The target was a cytosolic 5'-nucleotidase 1A-like protein from the fish group Ovalentaria, and the sequence used may represent a single domain of it. Its binding site centred on a helical surface with exposed aromatic side chains and a positively charged arginine, bordered by a glycine-rich loop, a lysine-bearing loop and a stretch of strand.

Target sequence: LRVAFDGDAVLFSNESERVFKRGLQAFLEHEEEKVKDPMNQGLFKTFLEVLERLKKKLKDPNDPYKKCPIRTYLVTSRDGGCGGYRAFNTLRMWGLRVDEAVFLGGSKKGPTLEKIRPHIFFDDQQSHVEAALKVGTVACHVPISSE

The binder was a nanobody of 126 residues, numbered here sequentially along the chain rather than by an antibody scheme.

Starting design: QVQLVESGGGLVQAGDSLRLSCAASGRSVDDYLMAWFRQAPGKEREFVAAIYPYYNFTYYADSVRGRFTISKDNAKNTVNLRMNSLKSEDTAIYYCAATKEDIIPGKMGVREYDYWGQGTQVTVSS

Computed backbone of the complex, before any changes:
Amino acid sequence: LRVAFDGDAVLFSNESERVFKRGLQAFLEHEEEKVKDPMNQGLFKTFLEVLERLKKKLKDPNDPYKKCPIRTYLVTSRDGGCGGYRAFNTLRMWGLRVDEAVFLGGSKKGPTLEKIRPHIFFDDQQSHVEAALKVGTVACHVPISSE
Amino acid sequence: QVQLVESGGGLVQAGDSLRLSCAASGRSVDDYLMAWFRQAPGKEREFVAAIYPYYNFTYYADSVRGRFTISKDNAKNTVNLRMNSLKSEDTAIYYCAATKEDIIPGKMGVREYDYWGQGTQVTVSS
Repeated sequence: LRVAFDGDAVLFSNESERVFKRGLQAFLEHEEEKVKDPMNQGLFKTFLEVLERLKKKLKDPNDPYKKCPIRTYLVTSRDGGCGGYRAFNTLRMWGLRVDEAVFLGGSKKGPTLEKIRPHIFFDDQQSHVEAALKVGTVACHVPISSE
Repeated sequence: QVQLVESGGGLVQAGDSLRLSCAASGRSVDDYLMAWFRQAPGKEREFVAAIYPYYNFTYYADSVRGRFTISKDNAKNTVNLRMNSLKSEDTAIYYCAATKEDIIPGKMGVREYDYWGQGTQVTVSS
């Protein structure tokens, strides 16, 4: 079972997406200023917590090299700068992990999703959901919280 | 500690590609923030690329972004630097470095790294 998540407004709050509405420069400055500060949680943080507990229960204590039947992926538009660092550091500070993370830096998600072939993908942006569907990926649109 | 040995340097023509390797012994490369630095004749040692112990997250100096790729090979316990579209400005001694410190992007300085290799010469002729 392969489960893929967008970062912002899915695992993390939509704080940085709101800043991005003021432009790329505002986003870059915000992320540099906040680079050591973890993001607030999004709706799917608790879901990832449950998946991580389930993965631990599915590990064979007698065979530590046996592949877990559940794999988790972060697929984010953040790149290798402070925004990308902030994303993996937020997971680390929460004591959570994904099995793989992809930092796209503006590249489209479709080719990456086609390579991963997740069984389900969660993203708050309708265009990303539509791009996933075009490559045969089951995708769920995550509504942005109004609160 | 970890001991680091670079290899793969040599003389190449502008536009060519070259692959450097940094073999680590004593400790796993996954325990460290690994980096490549370079020192051109008459210049100070400068940051080239880093790969974090988490998620293969990478960070590059602006002068090499898009041309160079840093990666790990856990089976060989190496960190590699694939250098494409080489220019005469890339001529330098290339050093592999390692630290356990948590360094943010944009703060990759020489004094932040605890372990260093001996260096490998890369010469790019026009």

All structures were computational models, and every binding outcome was predicted from them rather than measured. In the starting model, the nanobody engaged the target through two complementarity-determining loops, CDR2 and CDR3. Aromatic residues of CDR2 gathered around the target's Tyr85 and Phe88, while CDR3 reached its Val35, Lys36, Tyr85 and Arg92. At each step, a script made one or more replacements in the incumbent, the best design up to that point, and the variant was compared with it.

## Step 1: Position 110

For the replacement of valine 110 to proline in CDR3, predicted binding to the target was much lower. Val110 had made no lasting contact with the target, yet the variant could not be docked with confidence. Proline restricts the backbone and removes an amide hydrogen, so it may have disturbed the shape of the loop. The starting design remained the incumbent.

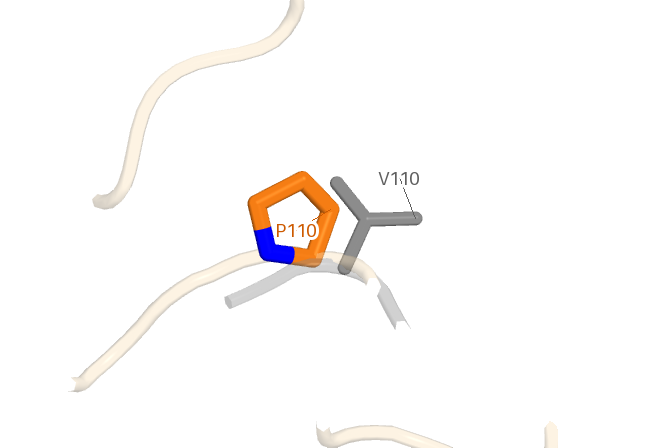
Valine 110 to proline, with the old side chain in gray and the new in orange; target residues, blue in these close-ups, were too distant to draw here. These views use one predicted model apiece and draw its polar contacts as dashes; the discussion ignores those that don't recur across predictions.

## Step 2: Position 28

Changing serine 28 to threonine within CDR1 was predicted to strongly disfavor binding. Ser28 had no consistent contact with the target, and the variant yielded no reliable binding pose. The contacts did not explain so large a response to one added methyl group, and the replacement was discarded.

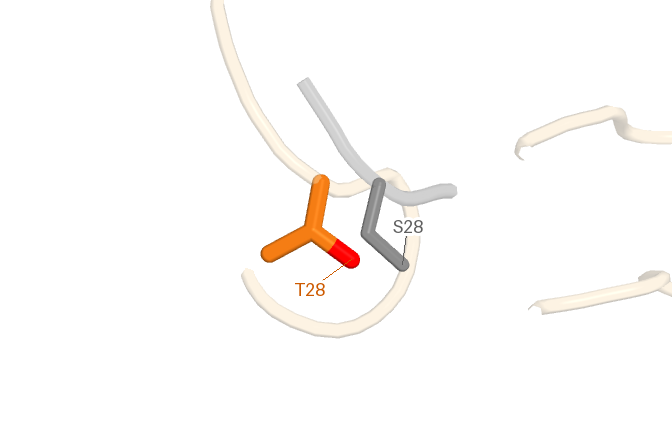
Serine 28 to threonine, with no target residue near enough to be drawn.

## Step 3: Position 57

When phenylalanine 57 to tyrosine was introduced in CDR2, the model predicted far looser binding. Phe57 had nestled against the target's Gly80, Gly84, Tyr85, Phe88 and Phe103, a largely nonpolar recess in which the glycines allowed a ring to approach closely. With tyrosine, the pose became uncertain. The added hydroxyl probably lacked either room or a hydrogen-bonding partner, and Phe57 was retained.

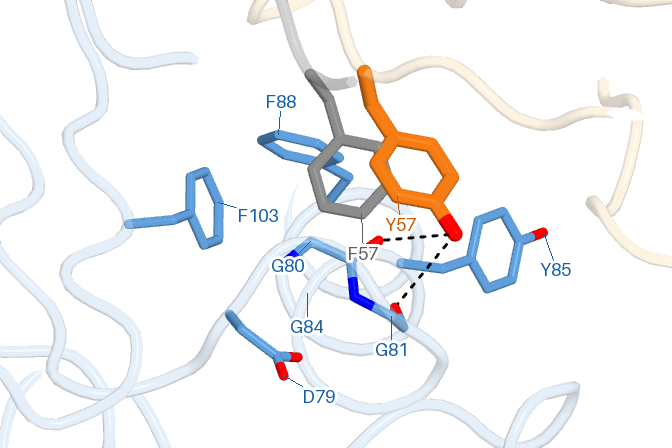
Phenylalanine 57 to tyrosine, among the target's Gly80, Gly84, Tyr85, Phe88 and Phe103.

## Step 4: Position 55

Replacing tyrosine 55 with valine in CDR2 left the nanobody a weaker predicted binder. Tyr55 had rested against the target's Phe88, Val98 and Ala101 and formed a hydrogen bond to the backbone of Val98. The valine variant had no dependable pose, plausibly because a short, branched side chain could neither span that surface nor supply a hydrogen bond. The incumbent was unchanged.

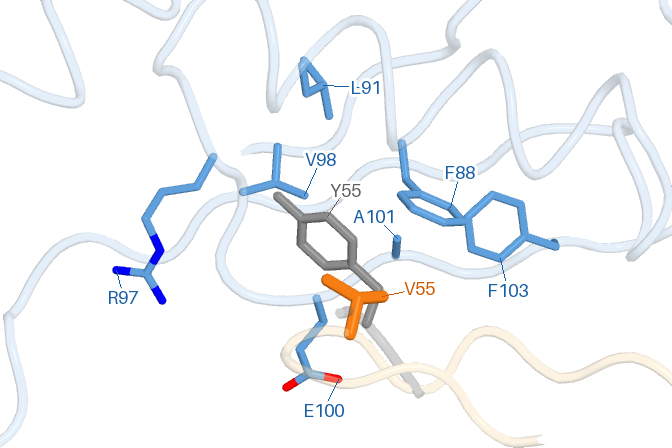
Tyrosine 55 to valine, overlaid on the earlier pose beside the target's Phe88, Val98 and Ala101.

## Step 5: Position 58

The predicted effect of threonine 58 to arginine, also in CDR2, was much weaker binding. Thr58 had only grazed the target's Gly80, and the variant could not be placed confidently. The loss of so marginal a contact hardly accounted for the result, although a long, charged side chain might have unsettled the segment carrying the binder's Phe57. Threonine was kept.

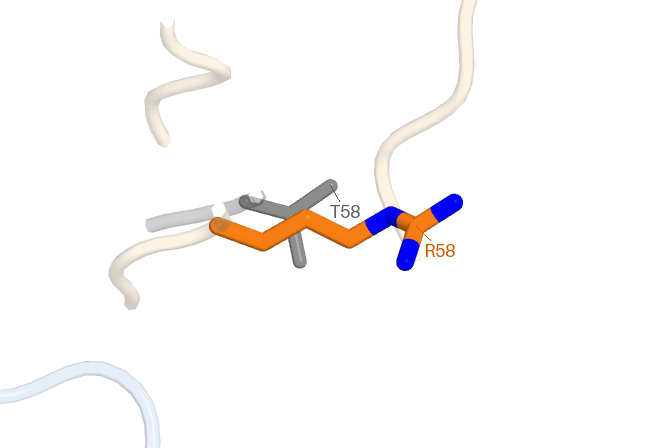
Threonine 58 to arginine, with no target residue in drawing range.

## Step 6: Position 59

It appeared that tyrosine 59 to glutamate left modelled affinity for the target far lower. Tyr59, in CDR2, had lain at the edge of the site, just brushing the target's Gly80, and no convincing complex emerged with glutamate. A negative charge may have been unwelcome beside the target's backbone carbonyls and nearby Asp79. The variant was set aside.

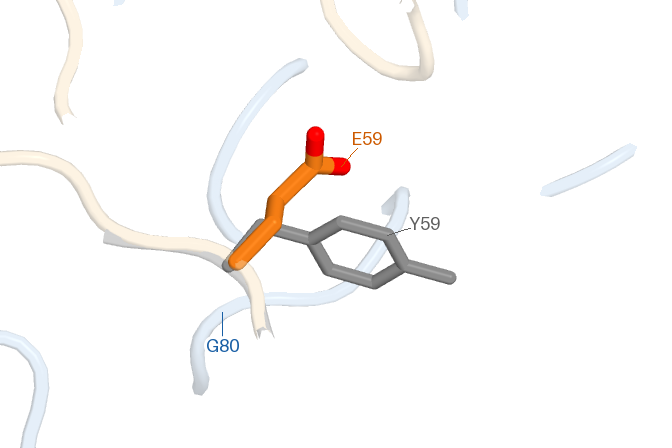
Tyrosine 59 to glutamate, overlaid on the earlier pose near the target's Gly80.

## Step 7: Position 57 again

For phenylalanine 57 to leucine, computed binding was much lower. Leucine preserved the hydrophobic character of the position, but gave no reliable pose in the recess between the target's Gly80, Gly84 and aromatic side chains. Together with the tyrosine result, this suggested that the recess required a ring that was both flat and nonpolar. Phe57 again stayed.

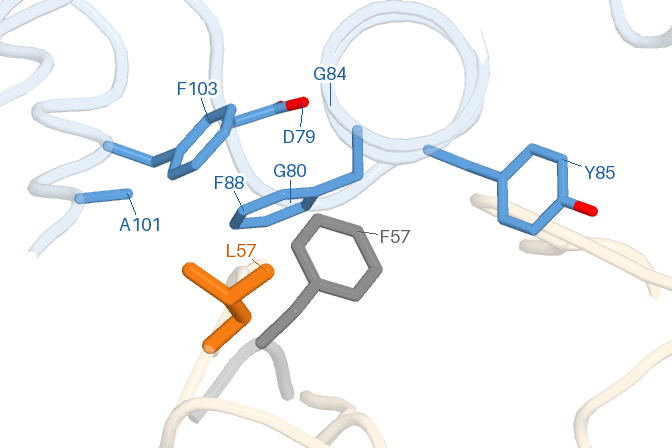
Phenylalanine 57 to leucine, near the target's Gly80, Gly84, Tyr85, Phe88 and Phe103.

## Step 8: Positions 104, 106 and 109

Together, isoleucine 104 to proline, glycine 106 to asparagine and glycine 109 to arginine, all within CDR3, were predicted to favor binding. Pro104 lay against the target's Val35, Lys36 and Tyr85, just as isoleucine had. Whereas Gly106 had made no persistent contact, Asn106 formed a hydrogen bond to the backbone of the target's Glu32 and packed against Cys82, which the binder's Pro105 now also reached. Position 109 had no stable contact before or after.

Adding a proline and removing two glycines may have stiffened the loop in a suitable shape, but this step could not assign the gain to any single replacement. All three were carried forward in the new incumbent.

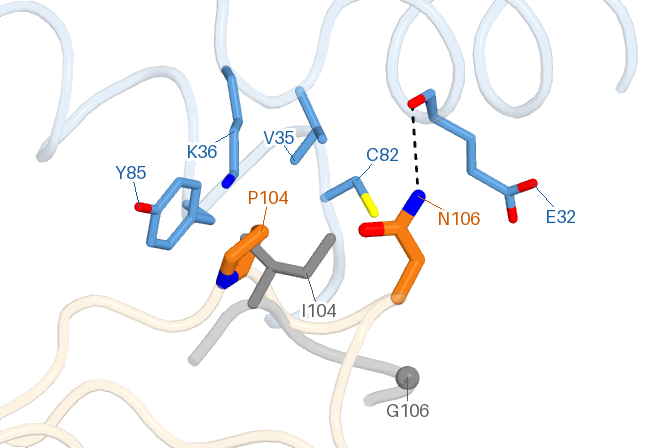
Isoleucine 104 to proline and glycine 106 to asparagine, with the target's Glu32, Val35, Lys36, Cys82 and Tyr85.

## Step 9: Position 107

When lysine 107 to arginine was introduced in CDR3, predicted binding held steady. Lys107 had sat close to the like charge of the target's Lys36, whereas Arg107 lightly touched Val35 and Lys36. The exchange preserved the positive charge and added little packing, which was consistent with the neutral outcome. The incumbent kept its lysine.

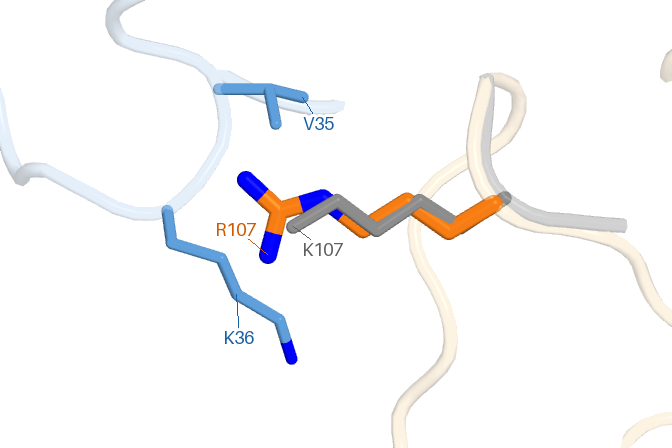
Lysine 107 to arginine, beside the target's Val35 and Lys36.

## Step 10: Position 52

Replacing tyrosine 52 with arginine in CDR2 left the nanobody a far weaker binder in the prediction. Tyr52 had packed against the target's Tyr85 and Phe88, and without it the binding pose was unresolved. A flexible, charged side chain was presumably a poor substitute for a rigid ring on this aromatic surface. The replacement was not adopted.

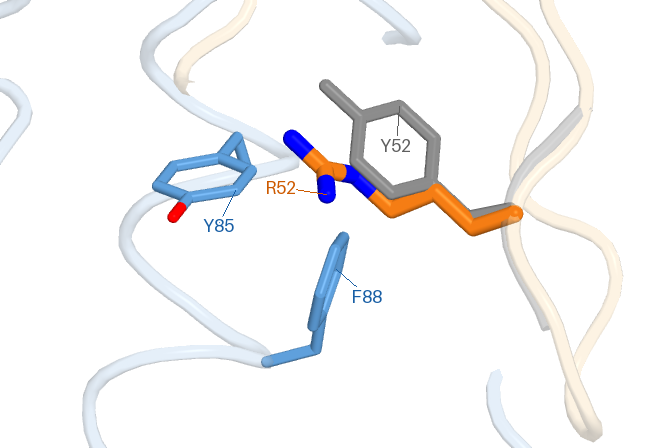
Tyrosine 52 to arginine, overlaid on the earlier pose with the target's Tyr85 and Phe88.

## Step 11: Position 54

The expected effect of tyrosine 54 to phenylalanine in CDR2 was that binding became neither stronger nor weaker. Tyr54 had contacted the target's Phe88 and Arg92, while Phe54 retained only the contact with Arg92. Elsewhere, the binder's Asn106 lost its hydrogen bond to the backbone of Glu32. Neither that bond nor the tyrosine hydroxyl therefore seemed essential, and the incumbent stood.

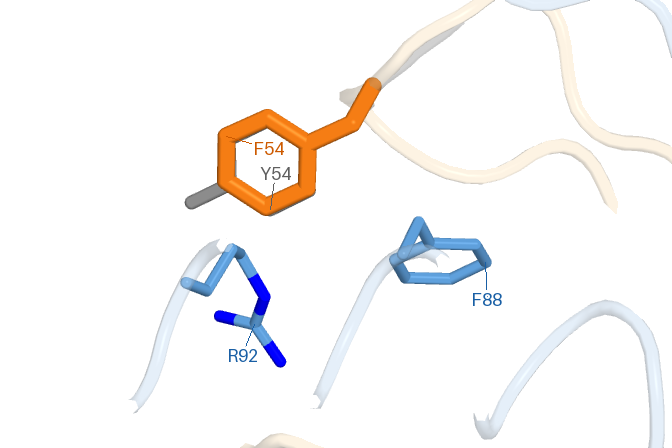
Tyrosine 54 to phenylalanine, next to the target's Phe88 and Arg92.

## Step 12: Position 103

It seemed that isoleucine 103 to arginine in CDR3 left predicted affinity far lower. Ile103 had made only glancing contact with the target's Tyr85, but the variant produced no trustworthy pose. The new positive charge may have been repelled by the target's Arg92, or isoleucine may have helped to support the loop. Ile103 was retained.

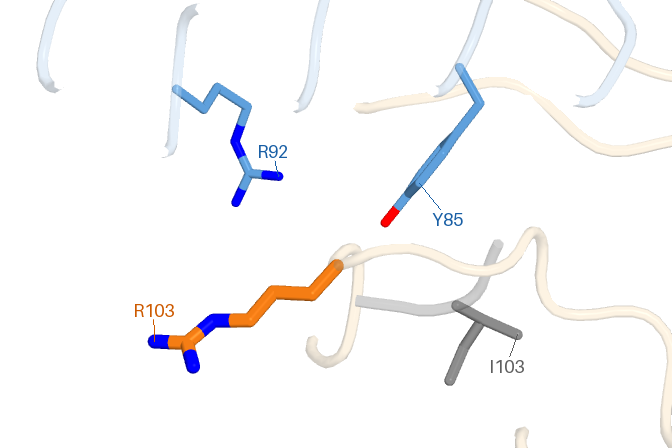
Isoleucine 103 to arginine, overlaid on the earlier pose near the target's Tyr85 and Arg92.

## Step 13: Positions 57, 102 and 103

For the combination of phenylalanine 57 to tyrosine, aspartate 102 to lysine and isoleucine 103 to serine, modelled binding was much lower. No confident complex was obtained. Besides altering the ring in the nonpolar recess and the light contact at position 103, the variant removed Asp102, which had formed a hydrogen bond with the target's Tyr85 and a salt bridge with Arg92. Lysine there would be expected to repel that arginine. However, Tyr57 alone had been highly unfavorable in step 3, so the cost of the other replacements could not be separated. None was kept.

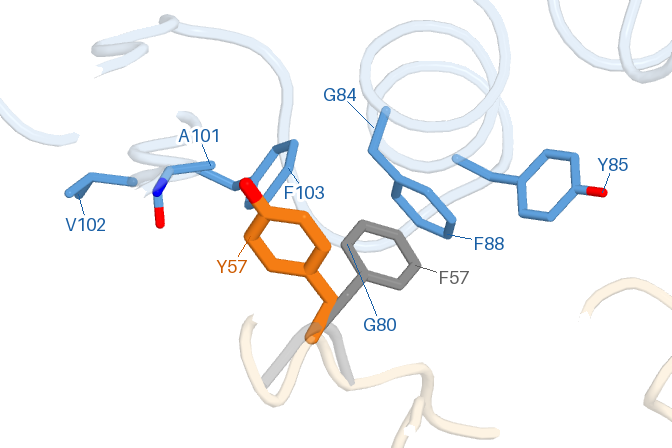
Phenylalanine 57 to tyrosine, overlaid on the earlier pose among the target's Gly80, Gly84, Tyr85, Phe88 and Phe103.

## Step 14: Position 59 again

Changing tyrosine 59 to asparagine within CDR2 was computed to favor binding. In the incumbent, Tyr59 had packed against the target's Gly81, whereas Asn59 formed a hydrogen bond to the backbone of Gly80. The binder's Asp102 also gained a backbone hydrogen bond with the target's Lys36, while Asn106 lost its bond to Glu32.

A glycine-rich loop offers mostly backbone, which probably suited a small, neutral amide. Unlike the glutamate of step 6, asparagine can donate a hydrogen bond and brings no charge. This variant became the incumbent.

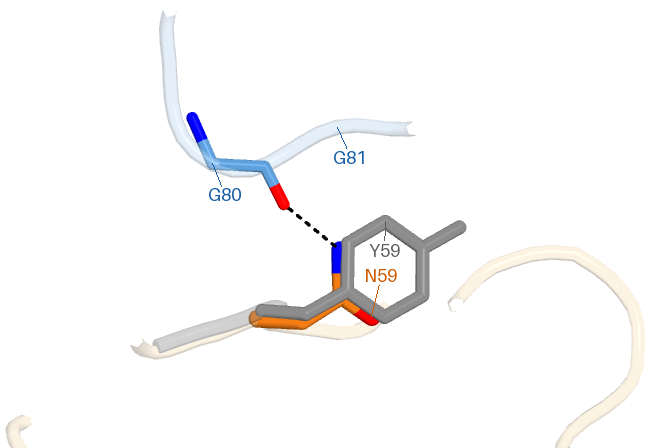
Tyrosine 59 to asparagine, beside the target's Gly80 and Gly81.

## Step 15: Positions 59, 101 and 106

When asparagine 59 to tyrosine, glutamate 101 to lysine and asparagine 106 to serine were introduced together, the prediction was looser binding. Position 59 gave up its hydrogen bond to the target's Gly80 and returned to packing on Gly81. In CDR3, Ser106 rested against Glu32 where Asn106 had contacted Cys82, and position 101 had no lasting contact in either form. The decline was consistent with undoing step 14, although the other replacements may have contributed. The incumbent was retained.

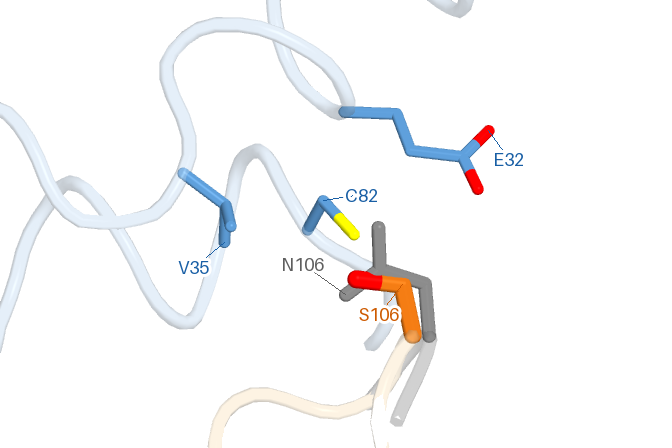
Asparagine 106 to serine, with the target's Glu32, Val35 and Cys82.

## Step 16: Position 112

Replacing glutamate 112 with lysine in CDR3 left the nanobody an equally good binder by prediction. Neither side chain engaged the target consistently, which probably explained why even a charge reversal was tolerated. The replacement was not carried forward.

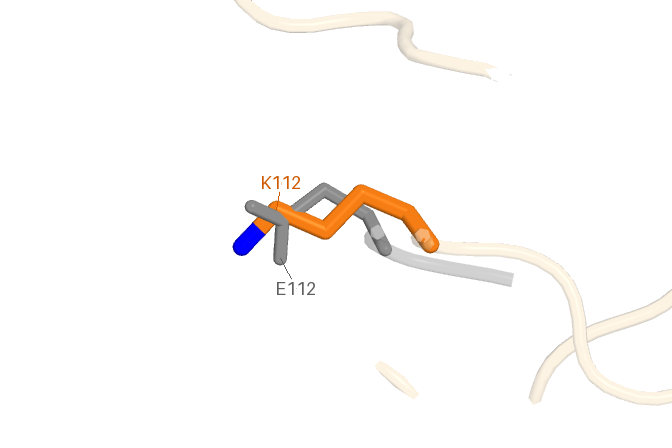
Glutamate 112 to lysine, with no target residue close enough to appear.

## Step 17: Position 104

The computed effect of proline 104 to isoleucine was far weaker binding. Pro104 had lain against the target's Val35, Lys36 and Tyr85, and the reversion left no well-defined pose. Isoleucine had made those same contacts in the starting design, so it was not inherently unsuitable. Rather, the remodelled CDR3 may have come to depend on the backbone restraint of proline. This isolated the value of Pro104 in the current background, and it was kept.

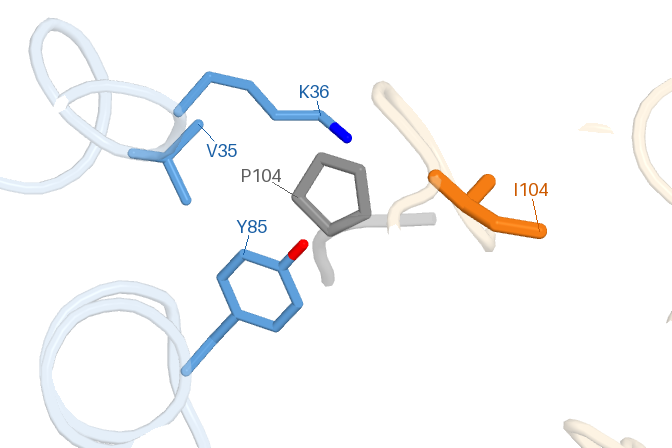
Proline 104 to isoleucine, overlaid on the earlier pose with the target's Val35, Lys36 and Tyr85.

## Step 18: Position 54 again

It appeared that tyrosine 54 to aspartate left computed affinity for the target higher. Tyr54 had packed against the target's Phe88 and Arg92; Asp54 preserved the contact with Phe88 and formed a salt bridge with Arg92. Since tyrosine and phenylalanine had performed alike, the position seemed to gain more from complementing the arginine's charge than from an aromatic ring. The replacement was adopted.

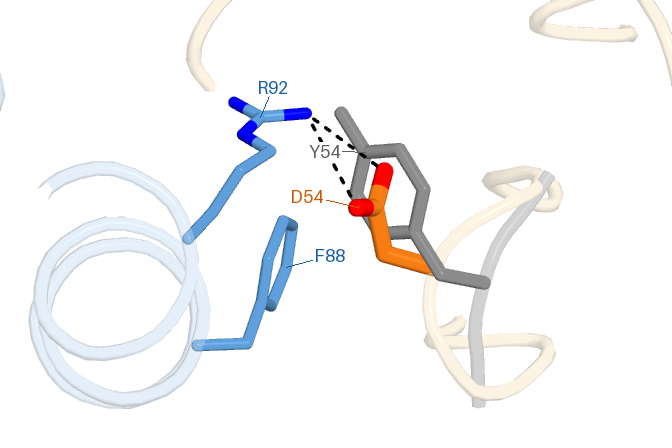
Tyrosine 54 to aspartate, beside the target's Phe88 and Arg92.

## The resulting design and the preferences of the site

The variant from step 18 was the best design overall, with a confidently modelled interface and much stronger predicted binding than the starting nanobody. It carried Asp54, Asn59, Pro104, Asn106 and Arg109.

Final design: QVQLVESGGGLVQAGDSLRLSCAASGRSVDDYLMAWFRQAPGKEREFVAAIYPDYNFTNYADSVRGRFTISKDNAKNTVNLRMNSLKSEDTAIYYCAATKEDIPPNKMRVREYDYWGQGTQVTVSS

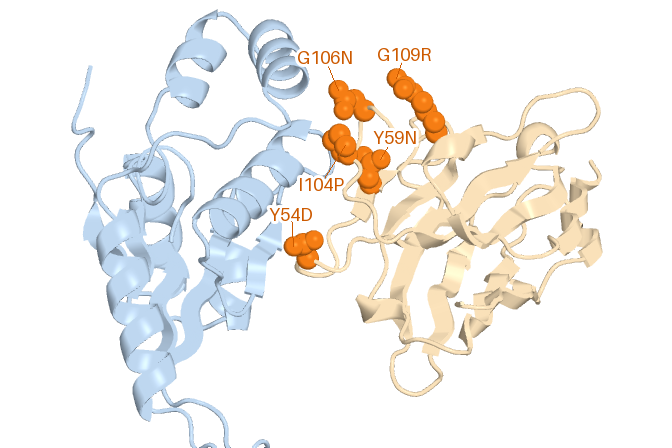
The final complex, with the target in pale blue, the binder in pale orange and the side chains that differ from the start as orange spheres.

The predictions favored an aromatic core in CDR2, with Tyr52 against the target's Tyr85 and Phe88, Phe57 in the glycine-lined recess, and Tyr55 extending across Phe88 to the backbone of Val98. Around this core, they favored polar groups matched to their partners. The binder's Asp54 and Asp102 both paired with the target's Arg92, Asp102 also engaged Lys36 and Tyr85, and the neutral Asn59 bonded to the backbone of Gly80. In CDR3, the preferred arrangement placed the rigid Pro104 and Pro105 over the target's Val35, Lys36, Gly81, Cys82 and Tyr85, with Asn106 beside Cys82.

The predictions disfavored replacing the rings at binder positions 52, 55 and 57 with the nonaromatic side chains tried, adding a hydroxyl at 57, placing glutamate at 59 or arginine at 58 or 103, and restoring isoleucine at 104 in the remodelled loop. Positions 107 and 112 tolerated the exchanges tested, but threonine at 28 and proline at 110 were best avoided, even though neither position had been in steady contact with the target.